# Reading a nanobody interface with UPF0102 protein C809_02548

The target is UPF0102 protein C809_02548: MNTRKKGMEYERAAAGYLQRCGVRILEYNYRNRRGEIDLIGKDGEYTVFFEVKYRKDDKKGSPAQAVHFTKQKTICKVADYYRMMHGMGEFAAVRYDVVAIEGENITWYKNAFVHIYT

The starting nanobody, numbered sequentially along its chain, is: EVQLVESGGGLVQPGRSLTLSCAASGFISDDDPMGWYRQAPGKQRELVAAIIWDDTNYADSVKGRFTISRDNAKNSIYLQMNSLRPEDTALYYCARGDLGPGYYYYDYWGQGTQVTVSS

Here is the predicted structure of the unmutated complex.
């Protein structure tokens, strides 16, 4: 199976789960020259930047360990572009979450990491 | 230091078009987000359109009517405004962001150009 096509399937599964939990999905696979964010959505007043992780055999680590520090920095930089392109104010409520998929199990980790100022 | 100078504003009838221009006097990088904001009397300044590279975004109230574009050779951005409405009446500002550490809003602004849409 094509790895990119498999990743898209997991992103769609995560989006469906989040929608059932009350999240409104704003963007699928938001990209620019600095990187990408798998999903962007609204959870209450928060604009949430989601990273979707598929781990077939990975049973170790916290949600922060599931998203390497370099990837966290990239997500935060791309999120800053999104904020500017959408005119979001400095005090707009934002959050960085991870959705982990292990087999058929989906776990949503809210506040998986904090914004990295670089 | 970058200076931004807007032009092209004026008085027009509803349904007509205008093109706003913003010329930068200093170097602007292709990697700098730029945008158009507007402020009507008694209202807060609002984002109208933004551009970086080939990525654009528009306020819902102007989608389909306004188009932002960028000409790096002329160190300029433009706002094509079609099907103008009285509620588009505002002072229009050109802005540039600097995505350094901790920045995610526009910090360089022009003085603005007035657009008035009236019968």
């Amino acid at each position: 199976m094509n790895t990119r096509k498999k990743g898209m399937e997991y992103e769609r599964a995560a989006a469906g789960y989040l929608q059932r939990c009350g999240v409104r999905i704003l963007e699928y696979n938001y990209r620019n020259r600095r990187g990408e964010i798998d999903l962007i959505g609204k959870d209450g007043e928060y604009t949430v930047f989601f990273e979707v992780k598929y781990r077939k055999d990975d049973k170790k680590g916290s949600p922060a360990q599931a998203v390497h520090f370099t990837k966290q920095k990239t997500i935060c930089k791309v999120a800053d572009y999104y904020r500017m392109m959408h005119g979001m104010g400095e005090f707009a409520a934002v959050r960085y979450d991870v959705v982990a998929i292990e087999g058929e199990n989906i776990t949503w980790y809210k506040n998986a990491f904090v914004h990295i100022y670089t | 230091e970058v200076q931004l100078v807007e032009s092209g504003g004026g008085l027009v009838q509803p349904g007509r078009s205008l093109t706003l221009s913003c010329a930068a006097s200093g170097f602007i990088s292709d990697d700098d987000p730029m945008g158009w904001y507007r402020q009507a009397p008694g209202k807060q300044r609002e984002l109208v359109a933004a551009i970086i590279w080939d990525d654009t975004n528009y306020a819902d109230s102007v989608k389909g009517r306004f188009t932002i574009s960028r000409d790096n050779a002329k160190n300029s951005i433009y706002l094509q405004m079609n099907s103008l409405r009285p509620e588009d009446t505002a002072l229009y500002y050109c802005a540039r962001g600097d995505l350094g550490p901790g920045y995610y809003y526009y910090d360089y602004w022009g003085q603005g150009t007035q657009v008035t849409v009236s019968s």

Every structure and binding effect here comes from computation rather than measurement.

## CDR2 and CDR3 along the target helix

What happens when CDR3 takes G102->D + Y106->P? The pair is expected to hurt badly. In the parent, G102 grazes target Y117 and Y106 rests against target M84, but the mutant cannot be placed reliably. Proline removes an aromatic ring and restricts the backbone, which may matter, though the aspartate could also be responsible.

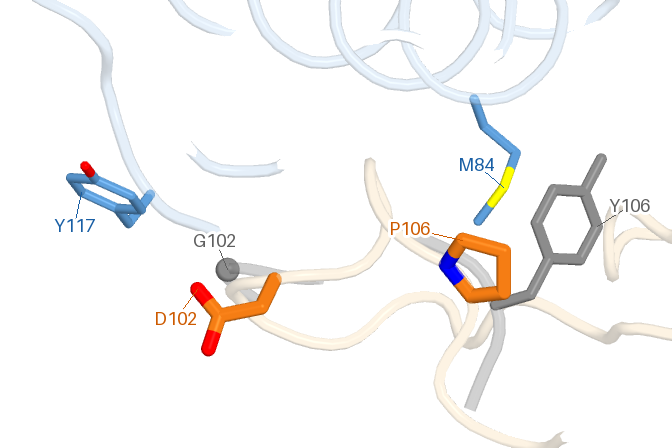
G102->D + Y106->P near target M84 and Y117, with old side chains in gray, new ones in orange and target residues in blue. Each close-up shows one of several predicted models, with close polar atoms joined by dashes; some don't hold up in repeat predictions, and the text doesn't count them.

How does N57->L fare in CDR2? This swap alone is predicted to hurt severely. N57 lies against target M85 and H86 and hydrogen bonds to the backbone of M85, whereas the mutant has no dependable binding arrangement. Leucine is similar in size but nonpolar, which suggests that polarity matters here.

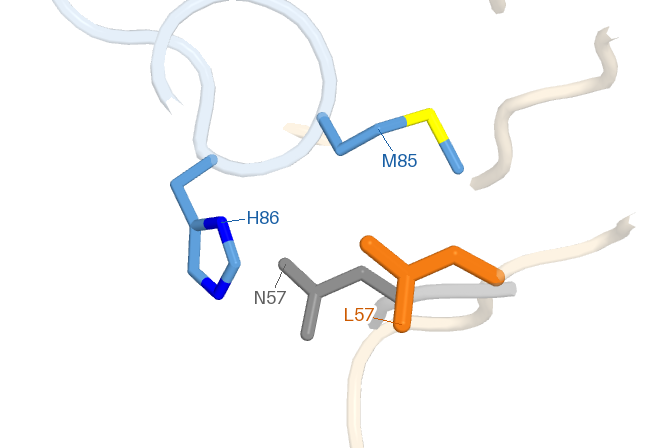
N57->L beside target M85 and H86.

What should we expect from G100->R + Y104->G? Together they are expected to help, and this mutant becomes the parent. G100 only brushes target K77, and R100 finds no steady partner. Y104 lies against target D80, R83 and E90 and bonds to the E90 backbone, while G104 makes only glancing contacts.

Elsewhere, binder D55 gains a hydrogen bond to target Y81, but binder P33 leaves that ring, and the salt bridges from binder D30 and D31 to target R33 and R34 disappear. With so much lost, the contacts do not readily explain the gain.

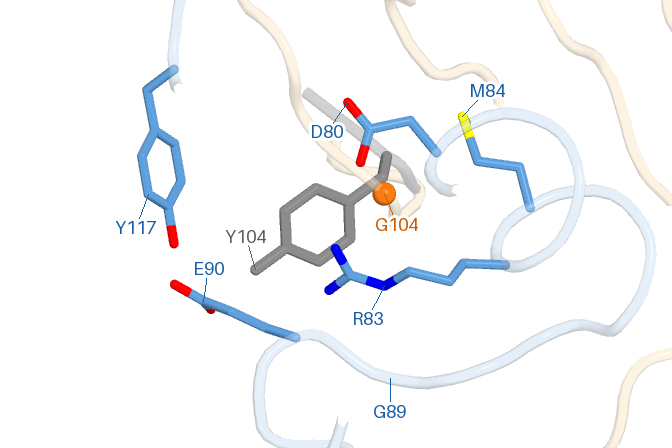
Y104->G among target D80, R83, M84 and E90.

Which way does N57->Q + P101->S go? The prediction is that it helps, so both swaps are carried forward. Q57 stays against target M85 without asparagine's backbone bond, and S101 skims target Y117 and T118 as proline does. Binder D31 regains its salt bridge to target R34, while binder Y103 adds a backbone hydrogen bond to target R83 and settles against Y117. These indirect gains may explain the result, but neither swap can be credited alone.

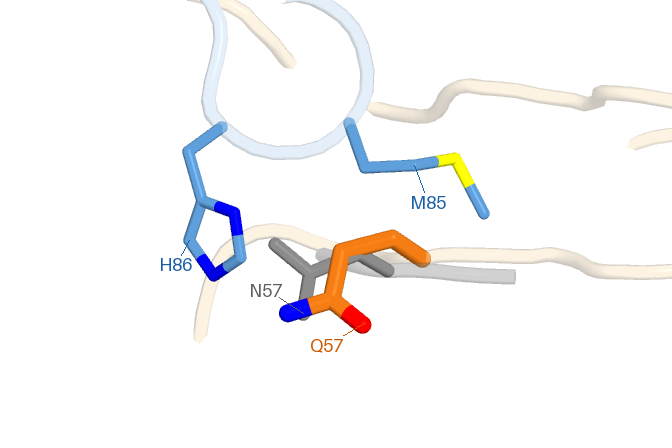
N57->Q next to target M85 and H86.

## The CDR2 turn and the CDR3 loop

What does I52->L + W53->D do to this parent? It is expected to hurt. W53 spreads across target N32, R33, R34 and Y81, and D53 trades much of that coverage for salt bridges to the two arginines. L52 gains a backbone hydrogen bond to target Y81 but loses isoleucine's contact with target M85. In this setting, the new polar contacts apparently fail to repay the lost packing.

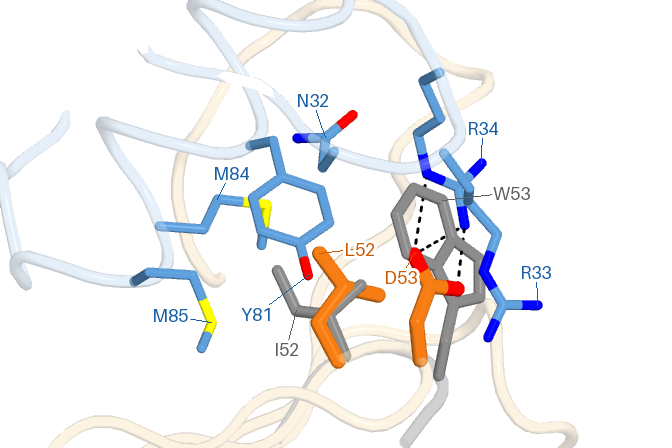
I52->L + W53->D with target N32, R33, R34, Y81 and M85.

And G97->Y + Y105->A, on either side of CDR3? These swaps should hurt predicted binding greatly. The parent's G97 just reaches target M84, and its Y105 leans on target E90. The mutant yields no trustworthy complex, so crowding at 97 and lost packing at 105 both remain possible causes.

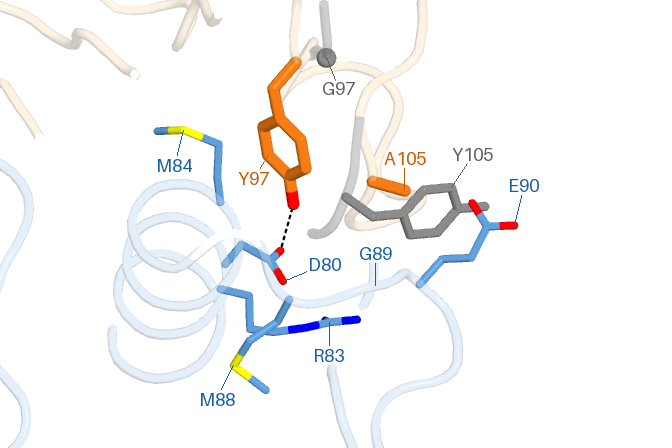
G97->Y + Y105->A near target R83, M84, M88 and E90.

Suppose the swaps are W53->D + D55->E: what follows? The mutant is expected to hurt binding. D53 again exchanges broad packing for salt bridges to target R33 and R34. E55 keeps aspartate's charge but loses its hydrogen bond and close fit to target Y81, suggesting that side-chain length matters as well as charge.

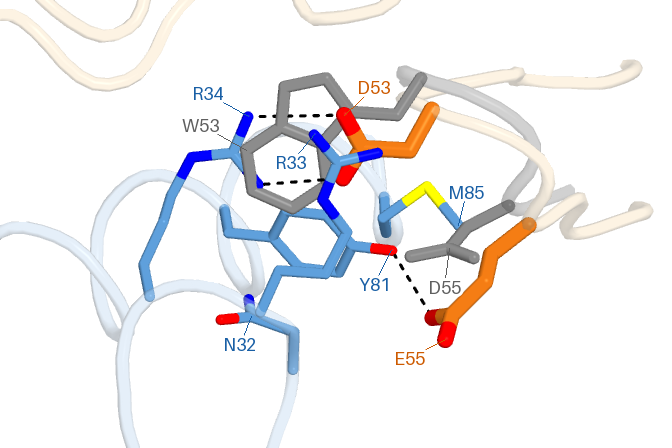
W53->D + D55->E facing target R33, R34, Y81 and M85.

Where does D55->Y + S101->N leave the design? This combination is predicted to hurt. Y55 lies against target N32, giving up the bond to Y81. N101 stays at the fringe of target Y117 and T118, while binder Y103 loses its backbone bond to target R83. Either loss could outweigh a new contact between binder L99 and target M84.

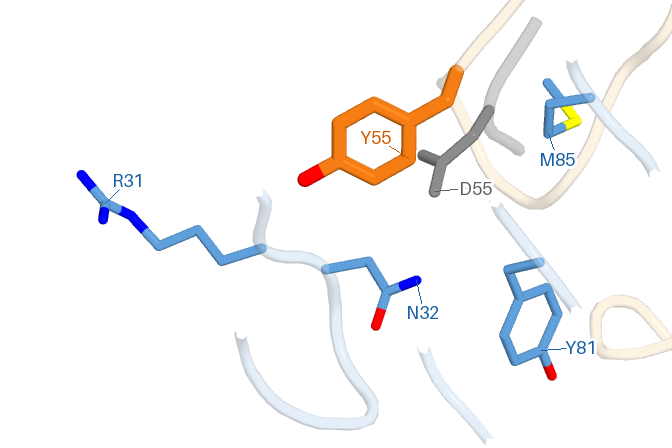
D55->Y with target R31, N32, Y81 and M85.

## Positions facing target M84

What comes of P33->A in CDR1? It is expected to help, and A33 joins the parent. Both proline and alanine sit against target M84, so the contacts offer no explanation. Perhaps removing the proline ring lets the backbone settle more comfortably.

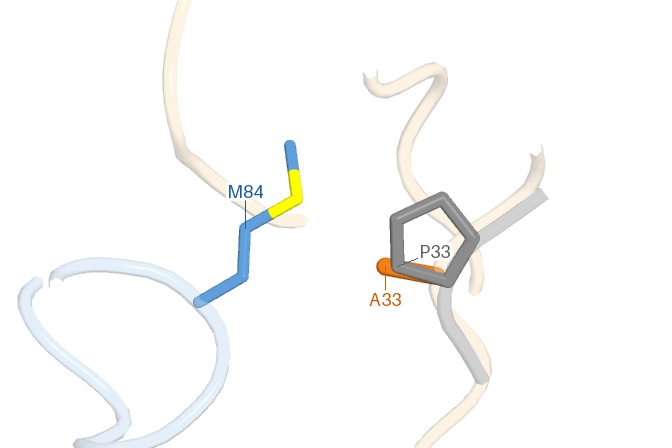
P33->A beside target M84.

How does the new parent respond to W53->D + G97->V? The swaps are expected to hurt a great deal. The parent's W53 covers target N32, R33, R34 and Y81, and its G97 grazes M84, but the mutant's position is uncertain. Both mutants that enlarge residue 97 behave this way, hinting at limited room, although each carries a second swap.

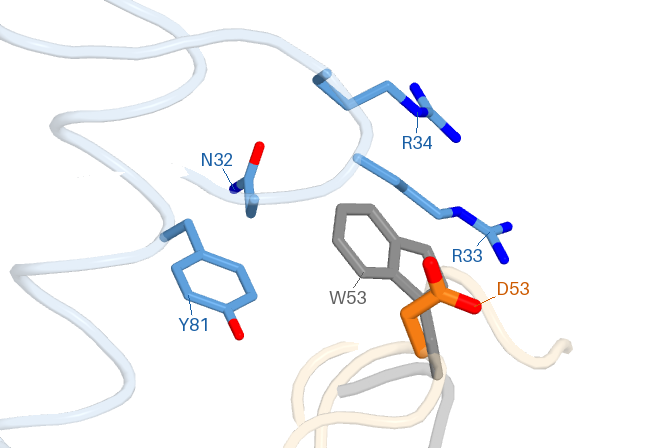
W53->D laid onto the parent's pose, with target N32, R33, R34 and Y81.

## The CDR3 stretch beside target R83 and E90

Does Y103->F change anything? It is expected to make essentially no difference, and the parent keeps tyrosine. Phenylalanine preserves both the backbone hydrogen bond to target R83 and the contact with target Y117. The hydroxyl therefore looks dispensable.

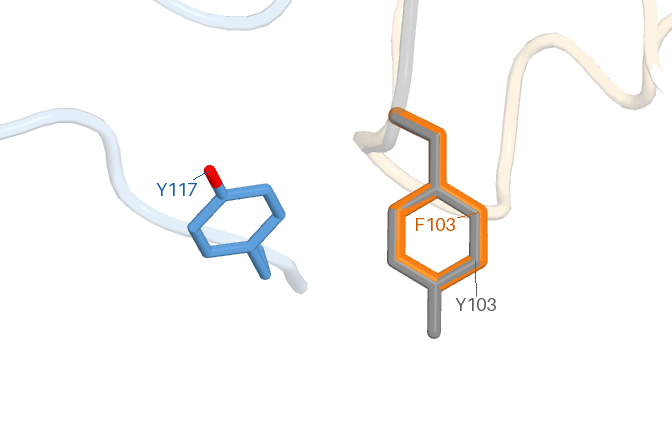
Y103->F next to target Y117.

What about Y105->K? Predicted binding stays about level, so the swap is not kept. Lysine lies along target E90 as tyrosine does and adds a salt bridge to it. Pairing charges costs them some of their contact with water, which may be why the bridge brings no net benefit.

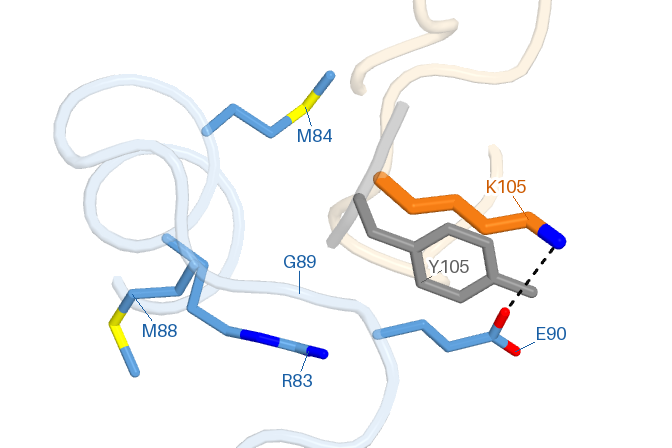
Y105->K near target R83, M88, G89 and E90.

How would you rate Q57->F + G104->Y? It is expected to hurt sharply. In the parent, Q57 meets target M85 and G104 skims target D80, R83, M84 and M88; the mutant has no reliable fit. The starting design accommodates Y104, so suspicion falls partly on another nonpolar residue at 57, though tyrosine may also suit the altered CDR3 less well.

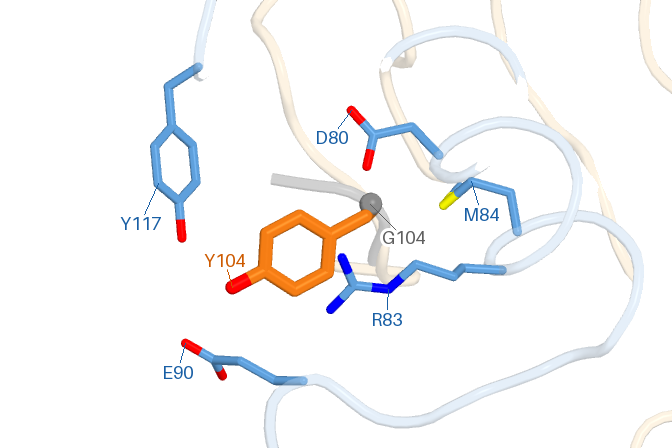
G104->Y among target D80, R83, M84, E90 and Y117.

What is the effect of I52->V + G104->R? The pair is predicted to hurt heavily. V52 keeps isoleucine's contacts with target Y81 and M85. R104 reaches further than glycine, meeting target D80 and hydrogen bonding to Y117, but brings its positive charge close to target R83. Binder G102 and Y103 lose their backbone bonds to target H115 and R83, and binder L99 leaves D80. Repulsion and a displaced loop are plausible causes.

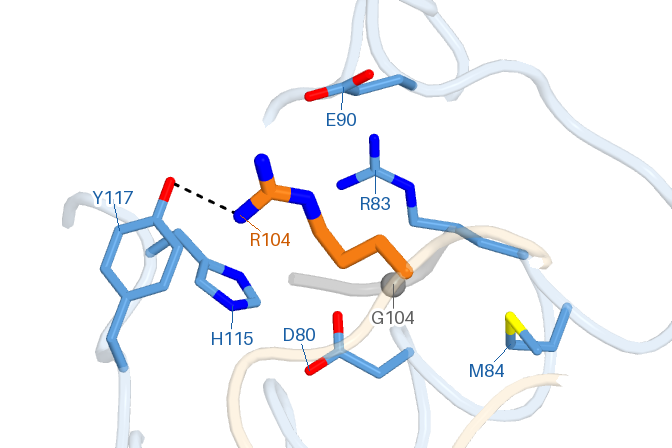
G104->R with target D80, R83, H115 and Y117.

How does G104->F + Y105->N compare with the parent? Expect it to hurt considerably. F104 gains packing against target R83, G89 and E90, while N105 retains only a trace of tyrosine's contact with E90. The backbone bonds from binder G102 and Y103 vanish again, and Y103 leaves target Y117. Since phenylalanine is uncharged, bulk at 104 may be enough to disturb this loop, though N105 could contribute.

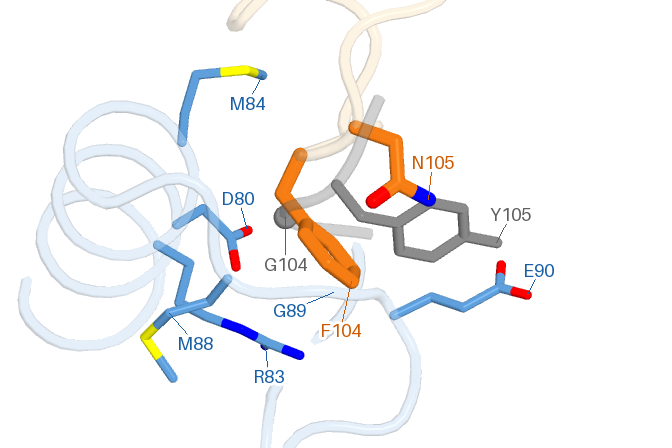
G104->F + Y105->N beside target R83, M84, G89 and E90.

## Target Y81 and the surrounding surface

What does D55->M do on its own? It is expected to hurt substantially. Aspartate fits against target Y81 and hydrogen bonds to it, whereas methionine only brushes Y81 and M85. Glutamate, tyrosine and methionine all lose that bond, and this single swap is the clearest sign that the short carboxylate matters.

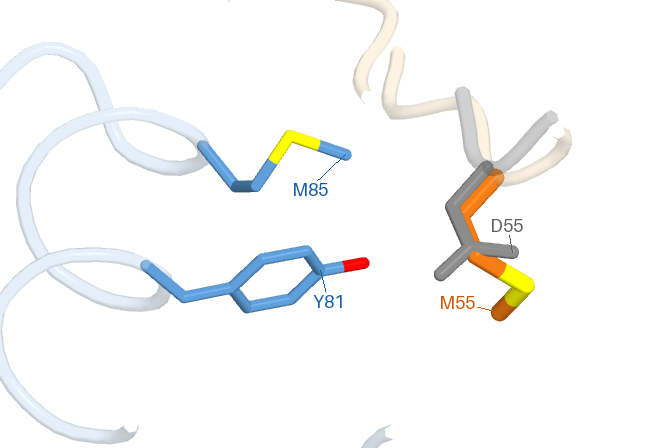
D55->M near target Y81 and M85.

What if I52->L + W53->D is made in the parent that carries A33? Here it is expected neither to help nor to hurt appreciably, and the parent stands. L52 again trades target M85 for a backbone bond to Y81. D53 replaces tryptophan's broad packing with salt bridges to target R33 and R34, but now also touches Y81 and hydrogen bonds to it. Binder D30 and L99 add backbone bonds to target R34 and K77, respectively. These extra contacts may explain why the same swaps cost less in this background.

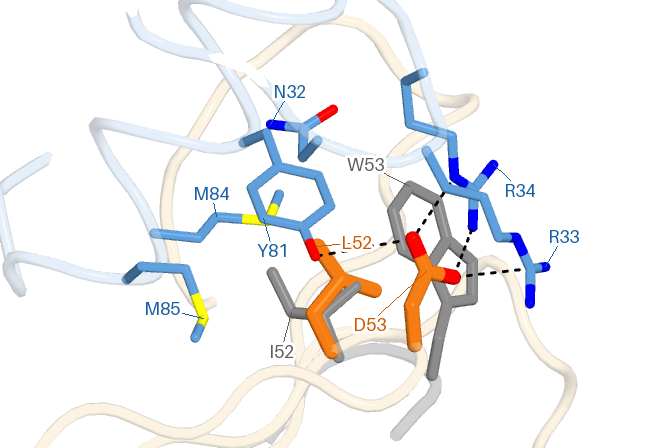
I52->L + W53->D among target R33, R34, Y81, M84 and M85.

How does CDR3 take S101->D + G104->D? The swaps are predicted to hurt severely. The parent's S101 lightly touches target Y117 and T118, and its G104 sits near target D80 and R83. No convincing complex emerges for the mutant. Repulsion from D80 or the loss of glycine's flexibility could be involved, but D101 cannot be ruled out.

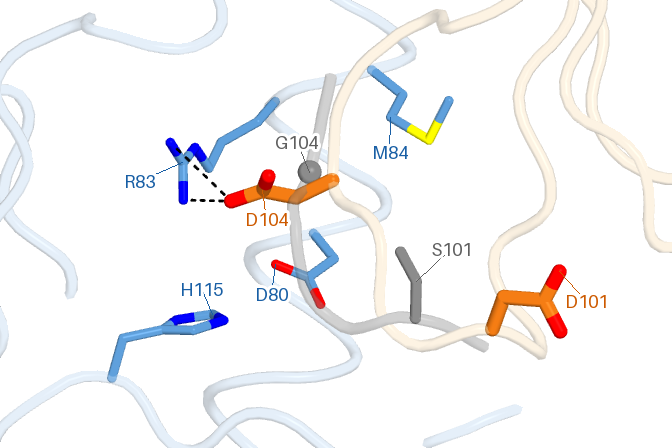
S101->D + G104->D with target D80, R83, M84 and H115.

What would you predict for Q57->W + Y105->M? It is expected to hurt by a wide margin. W57 still meets target M85 and M105 still meets target E90, so the contacts leave the drop unexplained. Position 105 tolerates lysine, while every mutant with a hydrophobic residue at 57 fares poorly, making tryptophan the likelier cause.

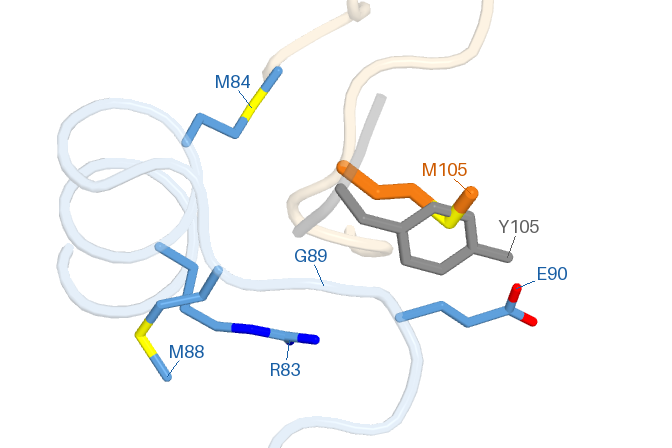
Y105->M near target R83, M88, G89 and E90.

## The whole interface

The best design carries P33->A + N57->Q + G100->R + P101->S + Y104->G and is predicted to bind far better than the start, with a confidently modelled interface.

Its sequence is: EVQLVESGGGLVQPGRSLTLSCAASGFISDDDAMGWYRQAPGKQRELVAAIIWDDTQYADSVKGRFTISRDNAKNSIYLQMNSLRPEDTALYYCARGDLRSGYGYYDYWGQGTQVTVSS

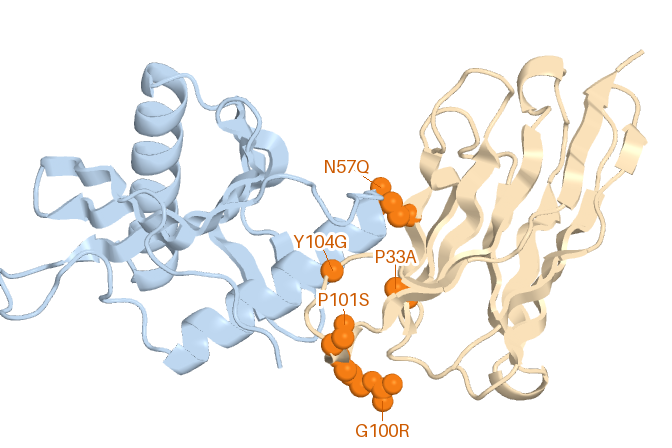
The final complex, with the target in pale blue, the binder in pale orange and side chains that differ from the start as orange spheres.

The predictions favor a binder that covers the target's helix from D80 to H86 with largely nonpolar side chains. Binder A33 and Y106 meet target M84, A50 and I52 meet M85, L47 meets H86 and G87, and L99 lies over D80 and Y81. Binder W53 spans target Y81 and the stretch from N32 to R34, where binder D31 adds a salt bridge. Mutants with aspartate at 53 at best break even.

Among the binder's polar positions, the predictions favor aspartate at 55 to bond with target Y81 and an amide at 57 beside target M85. In CDR3, they favor glycine at 104, backbone bonds from 102 and 103 to target H115 and R83, and either tyrosine or phenylalanine at 103 against target Y117. Tyrosine and lysine serve about equally at 105 beside target E90.

They argue against replacing D55 or putting a hydrophobic residue at 57. On the less direct evidence of paired swaps, they also argue against adding side chains at the binder's glycines 97, 102 and 104, or placing proline at 106.